# Designing a minibinder for phospholipase A2

The target is phospholipase A2 from Episquamata.

Target sequence: MISTPKKFYEESKQSVLAVNGNLFQFGRMIQKLTGKTSFPHYTTYGCYCGVGGQGKPRDDTDRCCLAHDCCYEKLKDCNTNTDIYNYSIDDGVITCGEGSSCEKQICECDKTAALCLKDHLDTYNKEYRFYSDKNCQEGPMKC

Starting binder: QDDKNLSIRERVKRALKKIAKIMEAAQKKLGYIDEDEEYQWDGLTDEQKEQVYQSVENRPEYRKALSLAKKLLKEAQ

Here is the predicted structure of the unmutated complex.
């Protein structure tokens, strides 16, 4: 049986990822490719990384997250927050597995974003890690 | 505007920031990261992670921030 302290720790981590649905899988992709956990490094980053988004993306990392949000936007008939897909990671290579059309497309959105985040680690700015919405007022998301 | 009329998204961000800062401070206090380092969760062993969690689990500020973040994340869906 998991002790109460371990349960709270796992529940805390799970709650952040689970509310965003498939971000448990996406979070693992991010961690494997970047070496950074999705919480806290990407869950409130800039104007687009994490919950929702608006304004101008602040940098290339933020643009990866905008593209991810836009990728999900194309999947209006899918449950992008909750649908679970099959995937594997081998030597940093992400392979999306078999599943429904929605599951495969969600996986490709996540794969593209995780690779994008990895490719822009060199300009990751810790000052954007906990970025306030007051600095994201340039207008609604544009894809 | 400080806390007044904040969007659900901003409230989520603030709650998550509070949790992260509490855990970062715990890592520093336990000597697992240097004072000039920031959150390094991935570099900790499972035993070190458990010690960090044990050091914060009963703190009222941690419990409040976690409960609030869970509630707000549900509402943001």
């Amino acid at each position: 049986m998991i002790s109460t302290p371990k349960k709270f720790y796992e529940e805390s981590k799970q709650s952040v990822l689970a509310v965003n649905g498939n971000l448990f899988q996406f979070g693992r992709m991010i961690q494997k490719l970047t070496g950074k956990t999705s919480f806290p490094h990407y869950t409130t980053y800039g104007c687009y990384c994490g919950v929702g988004g608006q304004g101008k993306p602040r940098d290339d990392t933020d643009r990866c997250c905008l593209a991810h949000d836009c990728c999900y936007e194309k999947l209006k008939d899918c449950n992008t927050n909750t649908d679970i897909y099959n995937y594997s990671i081998d030597d940093g290579v992400i392979t999306c597995g078999e599943g429904s059309s929605c599951e495969k497309q969600i996986c490709e959105c996540d794969k593209t974003a995780a690779l994008c985040l990895k490719d822009h680690l060199d300009t990751y700015n810790k000052e954007y890690r906990f970025y306030s919405d007051k600095n994201c007022q340039e207008g609604p998301m544009k894809c | 505007q400080d806390d007044k009329n904040l969007s659900i998204r901003e409230r989520v961000k603030r709650a998550l920031k509070k949790i992260a800062k509490i855990m970062e401070a715990a890592q520093k206090k336990l000597g697992y990261i240097d004072e000039d380092e920031e959150y390094q969760w991935d570099g900790l062993t499972d035993e070190q992670k458990e010690q960090v969690y044990q050091s914060v689990e009963n703190r009222p500020e941690y419990r409040k921030a976690l409960s609030l973040a869970k509630k707000l994340l549900k509402e943001a869906q």

Nothing here has been measured: every structure and every effect on binding is a model's prediction.

## K70A

Problem: The binder's Lys70, in helix 3, has no steady contact with the target. Is K70A predicted to enhance binding?

Solution: No, it reduces predicted binding. Ala70 only grazes the target's Ser15 and Val19, and the binder shifts position. The contacts offer no clear explanation.

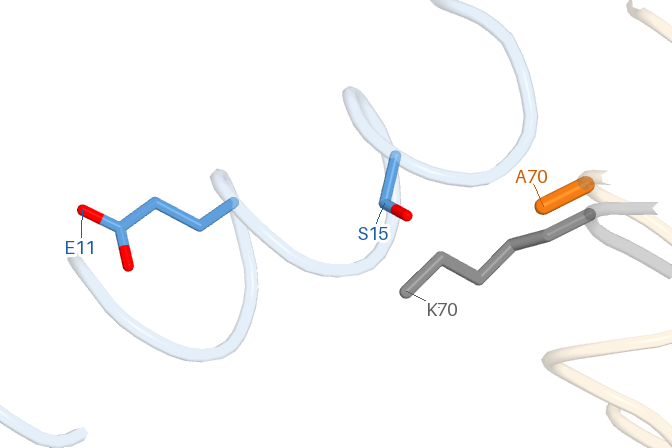
K70A near the target's Glu11 and Ser15, with the old side chain gray, the new one orange and target residues blue. These views use one predicted model apiece and draw its polar contacts as dashes; the discussion ignores those that don't recur across predictions.

## I19V and A20V

Problem: In binder helix 1, Ile19 rests on the target's Phe39, and Ala20 on its Pro40 and Phe130. Should the I19V/A20V mutant bind more tightly than the parent sequence, the best design so far?

Solution: No, far less tightly in the model, which cannot place the binder with confidence. Either mutation could be responsible.

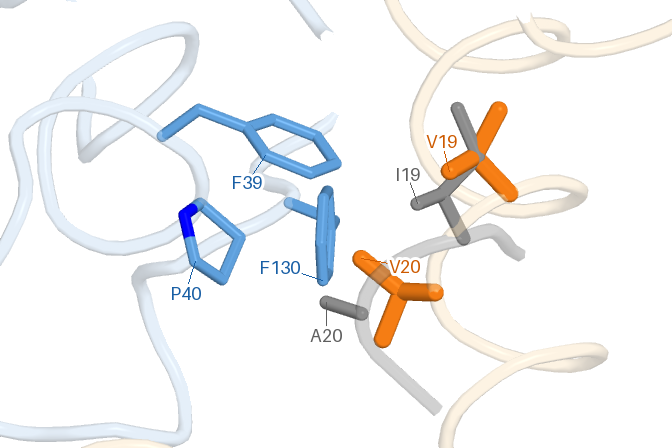
I19V and A20V beside the target's Phe39, Pro40 and Phe130.

## A20V

Problem: Now only Ala20, against the target's Pro40 and Phe130, changes. Is predicted binding diminished in the A20V mutant?

Solution: Yes, greatly, and again no reliable pose emerges. Valine branches right next to the backbone, which may crowd this spot or strain the helix.

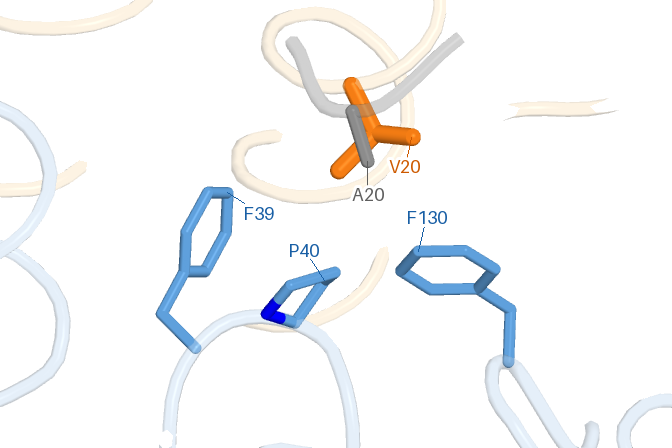
A20V beside the target's Phe39, Pro40 and Phe130.

## K17W

Problem: Lys17, in binder helix 1, lies against the target's Phe130. Does K17W enhance computed binding?

Solution: Yes, it enhances computed binding, and the mutant becomes the parent sequence. Trp17 hydrogen-bonds to the target's Thr44 and covers Thr44, Phe130, Tyr131 and Ser132. Its broad ring probably suits this partly aromatic surface better than a flexible, charged lysine.

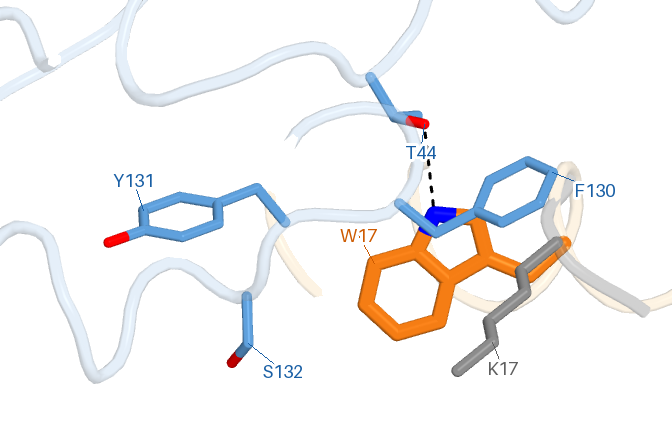
K17W with the target's Thr44, Phe130, Tyr131 and Ser132.

## A20Y

Problem: The binder's Ala20 now touches just the target's Phe130. Is the A20Y mutant expected to bind more tightly than the parent sequence?

Solution: Yes, more tightly by prediction, so A20Y is carried forward. Tyr20 packs against the target's Pro40 and Phe130 and hydrogen-bonds to Arg129. Valine's problem was therefore probably shape rather than size. The binder's Arg9 also trades a salt bridge with the target's Asp133 for hydrogen bonds to the backbone of target Tyr45 and Gly46.

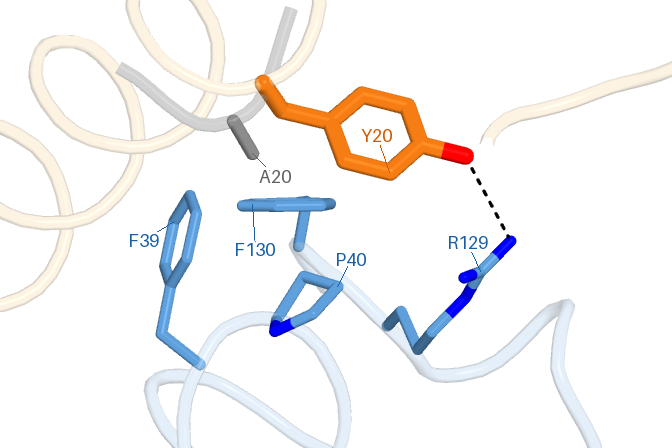
A20Y with the target's Phe39, Pro40, Arg129 and Phe130.

## S7R and R9Y

Problem: The binder's loop residue Ser7 hydrogen-bonds to the target's Asp133. Arg9, in binder helix 1, hydrogen-bonds to the backbone of target Tyr45, Gly46, Cys49 and Val51. Is modelled binding diminished in the S7R/R9Y mutant?

Solution: Yes, sharply. Arg7 finds no lasting partner, and Tyr9 merely leans on the target's Gly52. Both positions lose their hydrogen bonds, so the blame cannot be divided.

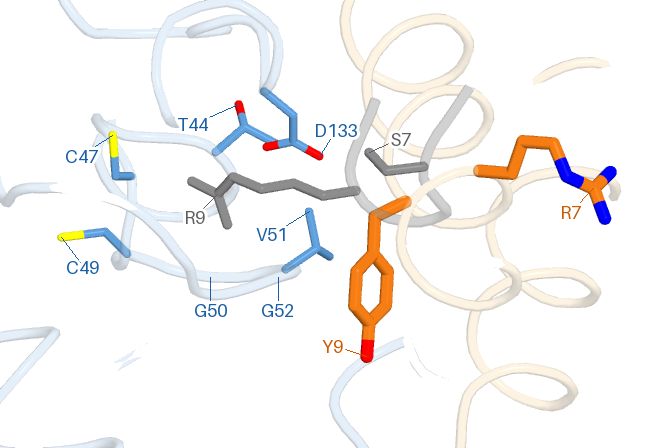
S7R and R9Y near the target's Cys49, Val51, Gly52 and Asp133.

## R9Y and K70S

Problem: The binder's Arg9 grips that same loop backbone, while its Lys70 now lies on the target's Val16 and Val19. Does R9Y with K70S enhance predicted binding?

Solution: No, it greatly reduces predicted binding. Tyr9 meets the target's Val51 and Gly52 without any backbone hydrogen bonds, and Ser70 loses steady contact. Suspicion falls on R9Y, though it is not isolated.

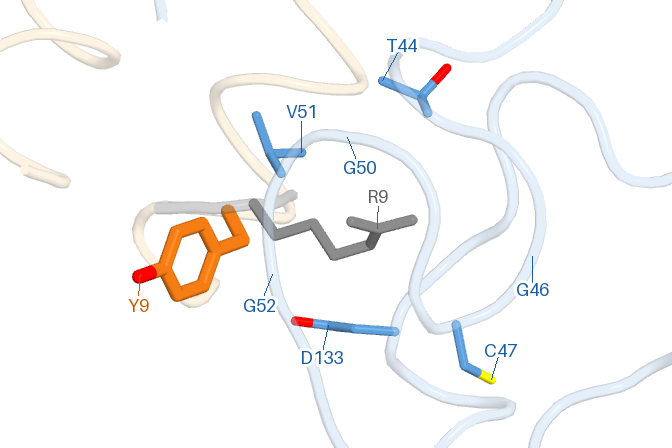
R9Y near the target's Gly46, Val51 and Gly52.

## Y62S

Problem: Tyr62, in binder helix 3, just brushes the target's Lys13. Should the Y62S mutant bind more tightly than the parent sequence?

Solution: No, less tightly in the model. The binder shifts, bringing Ser62 against the target's Phe8 and taking binder Tyr53 off target Lys13. The lost ring may have supported the binder's own fold.

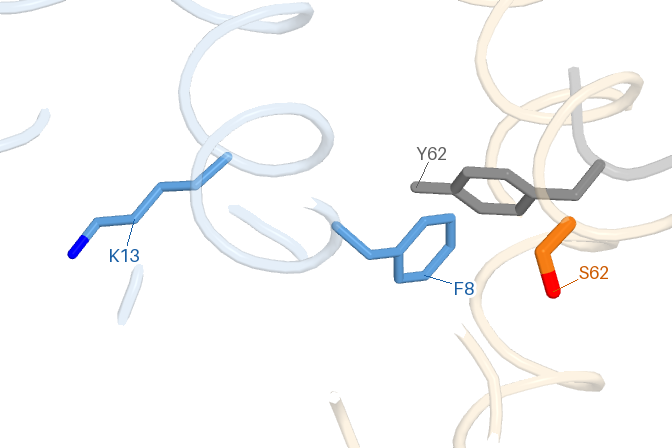
Y62S with the target's Phe8 and Lys13.

## K49R

Problem: Lys49, in binder helix 2, rests against the target's Glu10. Is computed binding diminished in the K49R mutant?

Solution: No, computed binding is essentially undiminished, and the parent sequence stays. Arg49 keeps the charge but has no steady contact, suggesting that touching Glu10 matters little.

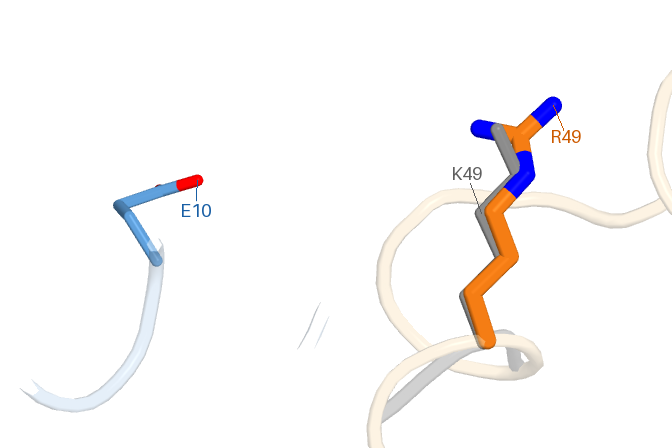
K49R near the target's Glu10.

## K13E and E38A

Problem: Lys13, in binder helix 1, packs against the target's Thr44, Phe130 and Tyr131. The binder's loop residue Glu38 forms salt bridges with target Lys126 and Arg129. Is K13E with E38A predicted to enhance binding?

Solution: No, predicted binding falls steeply, and the pose becomes uncertain. Alanine cannot form salt bridges, and glutamate may be repelled by the target's nearby Asp133, but the two effects cannot be separated.

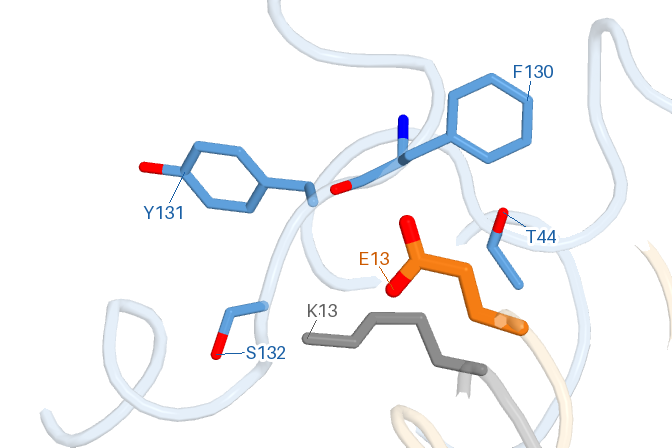
K13E with the target's Thr44, Phe130, Tyr131 and Ser132.

## R9F

Problem: The binder's Arg9 hydrogen-bonds to the target's backbone between Tyr45 and Val51. Is the R9F mutant expected to bind more tightly than the parent sequence?

Solution: No, far less tightly by prediction. Phe9 touches the target's Val51 and Gly52, and binder Lys13 slips off target Phe130 and Tyr131. This mutation isolates position 9: arginine can donate hydrogen bonds to several backbone carbonyls at once, which ring packing apparently cannot replace.

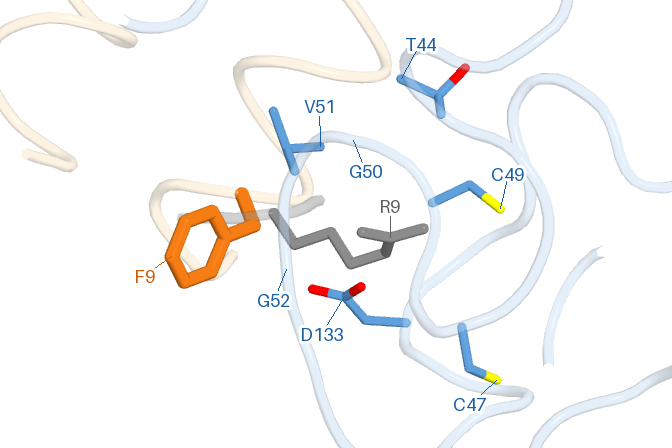
R9F near the target's Cys49, Val51 and Gly52.

## R9Y and K49S

Problem: The binder's Arg9 holds the target's loop backbone, and its Lys49 touches target Glu10. Is modelled binding diminished in the R9Y/K49S mutant?

Solution: Yes, severely. The binder moves, Ser49 skims the target's Gln14, and Tyr9 sits on Val51 and Gly52. Given R9F, losing the arginine is probably explanation enough.

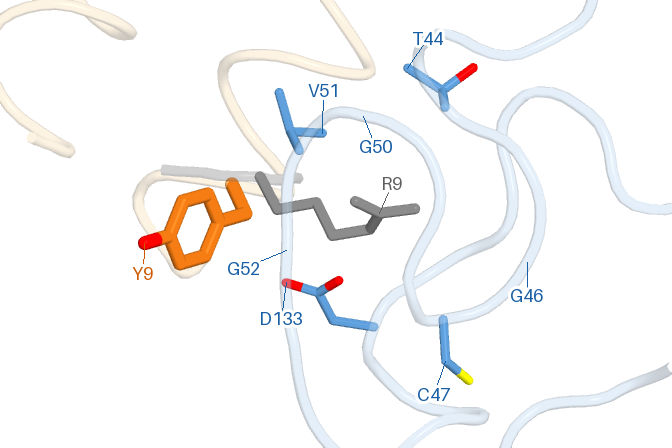
R9Y beside the target's Gly46, Gly50, Val51 and Gly52.

## L16V and K70F

Problem: Leu16, in binder helix 1, contacts the target's Phe39 and Phe130, and binder Lys70 contacts target Val16 and Val19. Does L16V with K70F enhance computed binding?

Solution: No, it reduces computed binding. The binder's Val16 still reaches both phenylalanines, while Phe70 lies on the target's Ser15 and Val19. The shorter valine may fill its space less well, but either mutation could carry the cost.

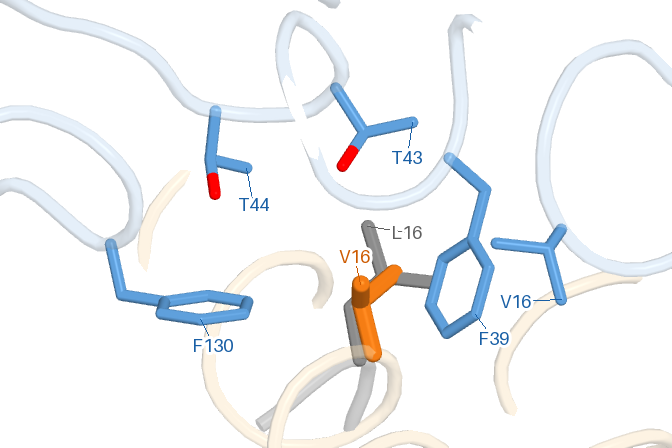
L16V with the target's Phe39, Thr43 and Phe130.

## K49N and L73Y

Problem: The binder's Lys49 touches the target's Glu10, and Leu73, in binder helix 3, touches target Val16. Should the K49N/L73Y mutant bind more tightly than the parent sequence?

Solution: No, less tightly in the model. Asn49 has no steady partner, and Tyr73 lies instead on the target's Val19 and Val51. Binder Leu16 and Tyr39 lose target Phe130 and Pro40, respectively, so the larger ring may disturb packing elsewhere, though K49N could contribute.

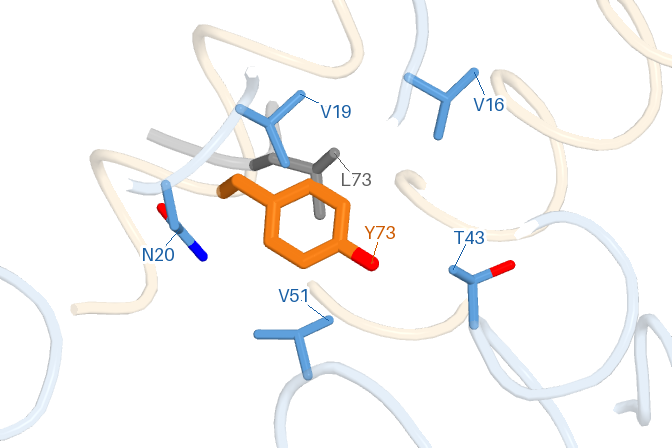
L73Y with the target's Val16, Val19 and Val51.

## D42T

Problem: The binder's loop residue Asp42 hydrogen-bonds to the target's Thr37 and His41. Is predicted binding diminished in the D42T mutant?

Solution: No, predicted binding is about the same, and Asp42 stays. Thr42 only grazes the target's Gly35 and Thr37. The lost hydrogen bonds may be worth little because water competes for them.

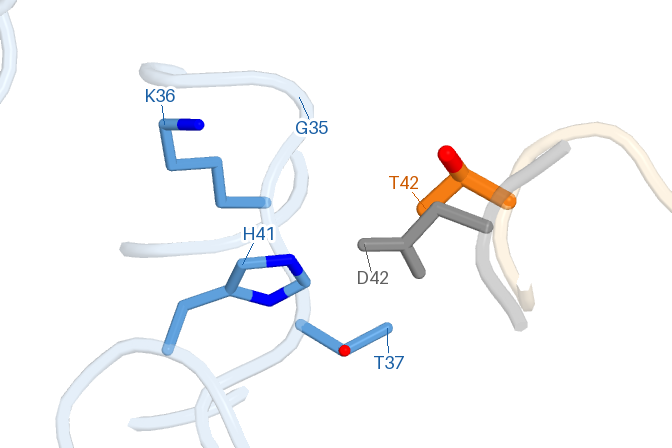
D42T near the target's Gly35, Thr37 and His41.

## E50V

Problem: Glu50, in binder helix 2, hydrogen-bonds to and rests on the target's Tyr9. Does E50V enhance modelled binding?

Solution: No, modelled binding is practically unaltered, and the parent sequence stands. Val50 packs against the target's Pro5 and Tyr9, perhaps offsetting a hydrogen bond that was worth little anyway.

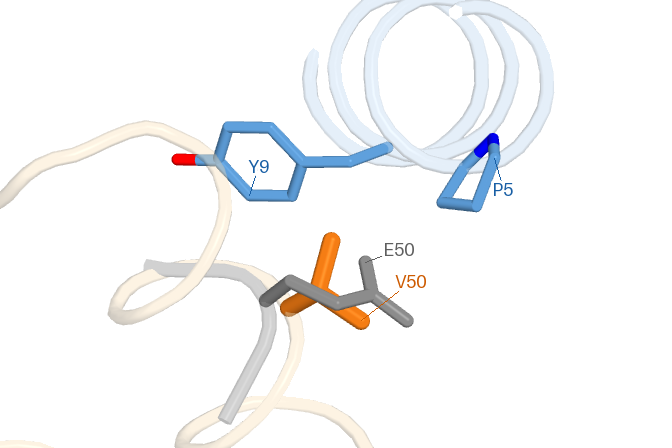
E50V with the target's Pro5 and Tyr9.

## E50Q

Problem: Take the binder's Glu50 again, bonded to the target's Tyr9. Is the E50Q mutant expected to bind more tightly than the parent sequence?

Solution: No, about as tightly by prediction, so Glu50 remains. Gln50 makes no lasting contact, which suggests that this position contributes little.

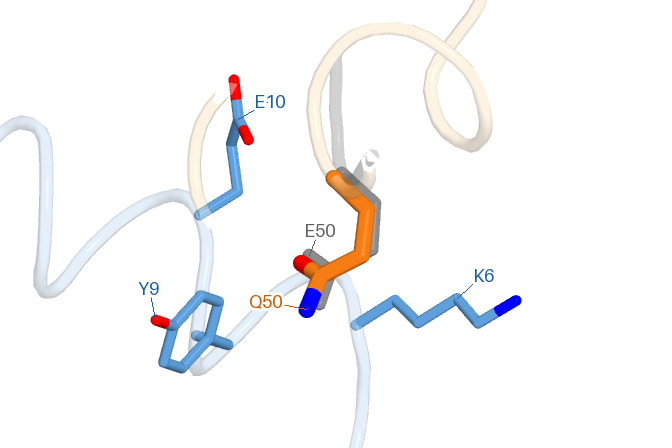
E50Q near the target's Lys6, Tyr9 and Glu10.

## L16Y and D42E

Problem: The binder's Leu16 sits against the target's Phe39 and Phe130, and its Asp42 bonds to target Thr37 and His41. Is computed binding diminished in the L16Y/D42E mutant?

Solution: No; computed binding is enhanced, and both mutations enter the parent sequence. Tyr16 keeps both phenylalanines, adds packing on the target's Leu17 and Thr43, and hydrogen-bonds to the Leu17 backbone. Glu42 repeats the aspartate's bonds. The new contacts point toward tyrosine, but neither mutation is tested alone.

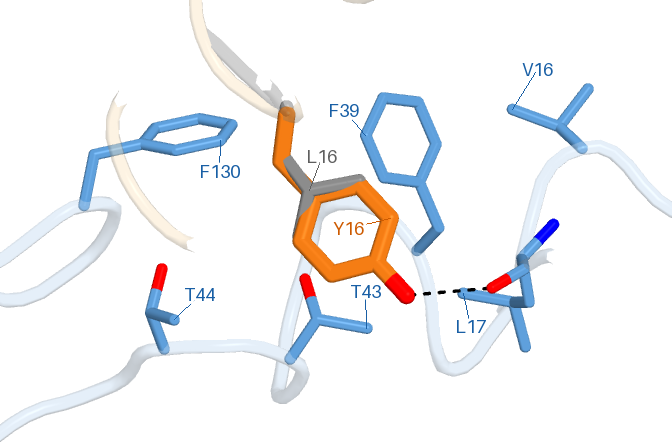
L16Y with the target's Leu17, Phe39, Thr43 and Phe130.

## M23K

Problem: Met23, in binder helix 1, lightly touches the target's Val16. Is M23K predicted to enhance binding?

Solution: No, it reduces predicted binding. Lys23 skims the target's Gln14, while binder Glu38 loses its salt bridge to target Arg129 and binder Leu73 leaves target Val51. A charge here may unsettle the binder's packing.

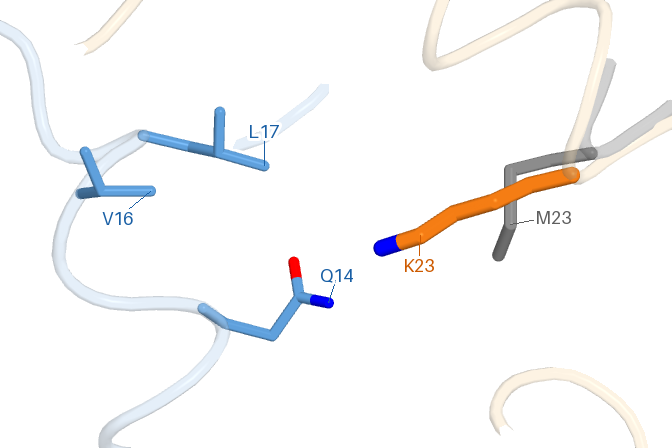
M23K near the target's Gln14, Val16 and Leu17.

## What the target asks of a binder

The best design carries L16Y, K17W, A20Y and D42E. It is predicted to bind far better than the starting binder, with a confidently modelled interface.

Final binder: QDDKNLSIRERVKRAYWKIYKIMEAAQKKLGYIDEDEEYQWEGLTDEQKEQVYQSVENRPEYRKALSLAKKLLKEAQ

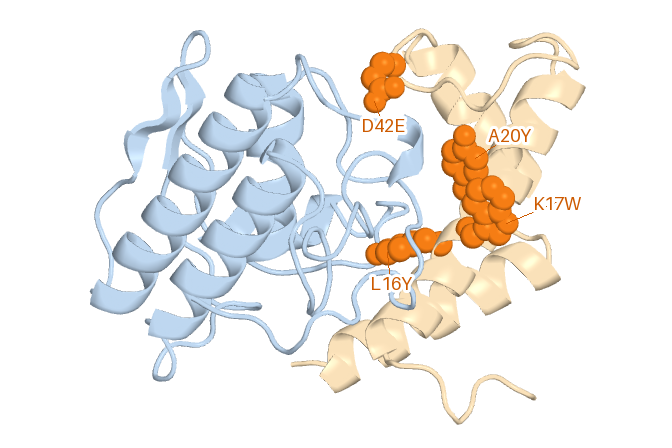
The final complex, with the target pale blue, the binder pale orange and the side chains that differ from the start as orange spheres.

The predictions favor a binder anchored by helix 1. Position 9 needs arginine's hydrogen bonds to the backbone of the target's Tyr45–Val51 loop. Positions 17 and 20, and probably 16, favor large aromatics around the target's Phe130, with the tyrosines also reaching Phe39 or Pro40 and adding hydrogen bonds.

Binder Lys13, against target Thr44, Phe130 and Tyr131, and binder Glu38, paired with target Lys126 and Arg129, look worth keeping, although they are only tested together. Binder positions 42, 49 and 50 tolerate some change.

The predictions argue against aromatics at binder position 9, valine at 20 and lysine at 23. They also disfavor trimming Tyr62 or Lys70: even binder residues with little target contact can influence the pose.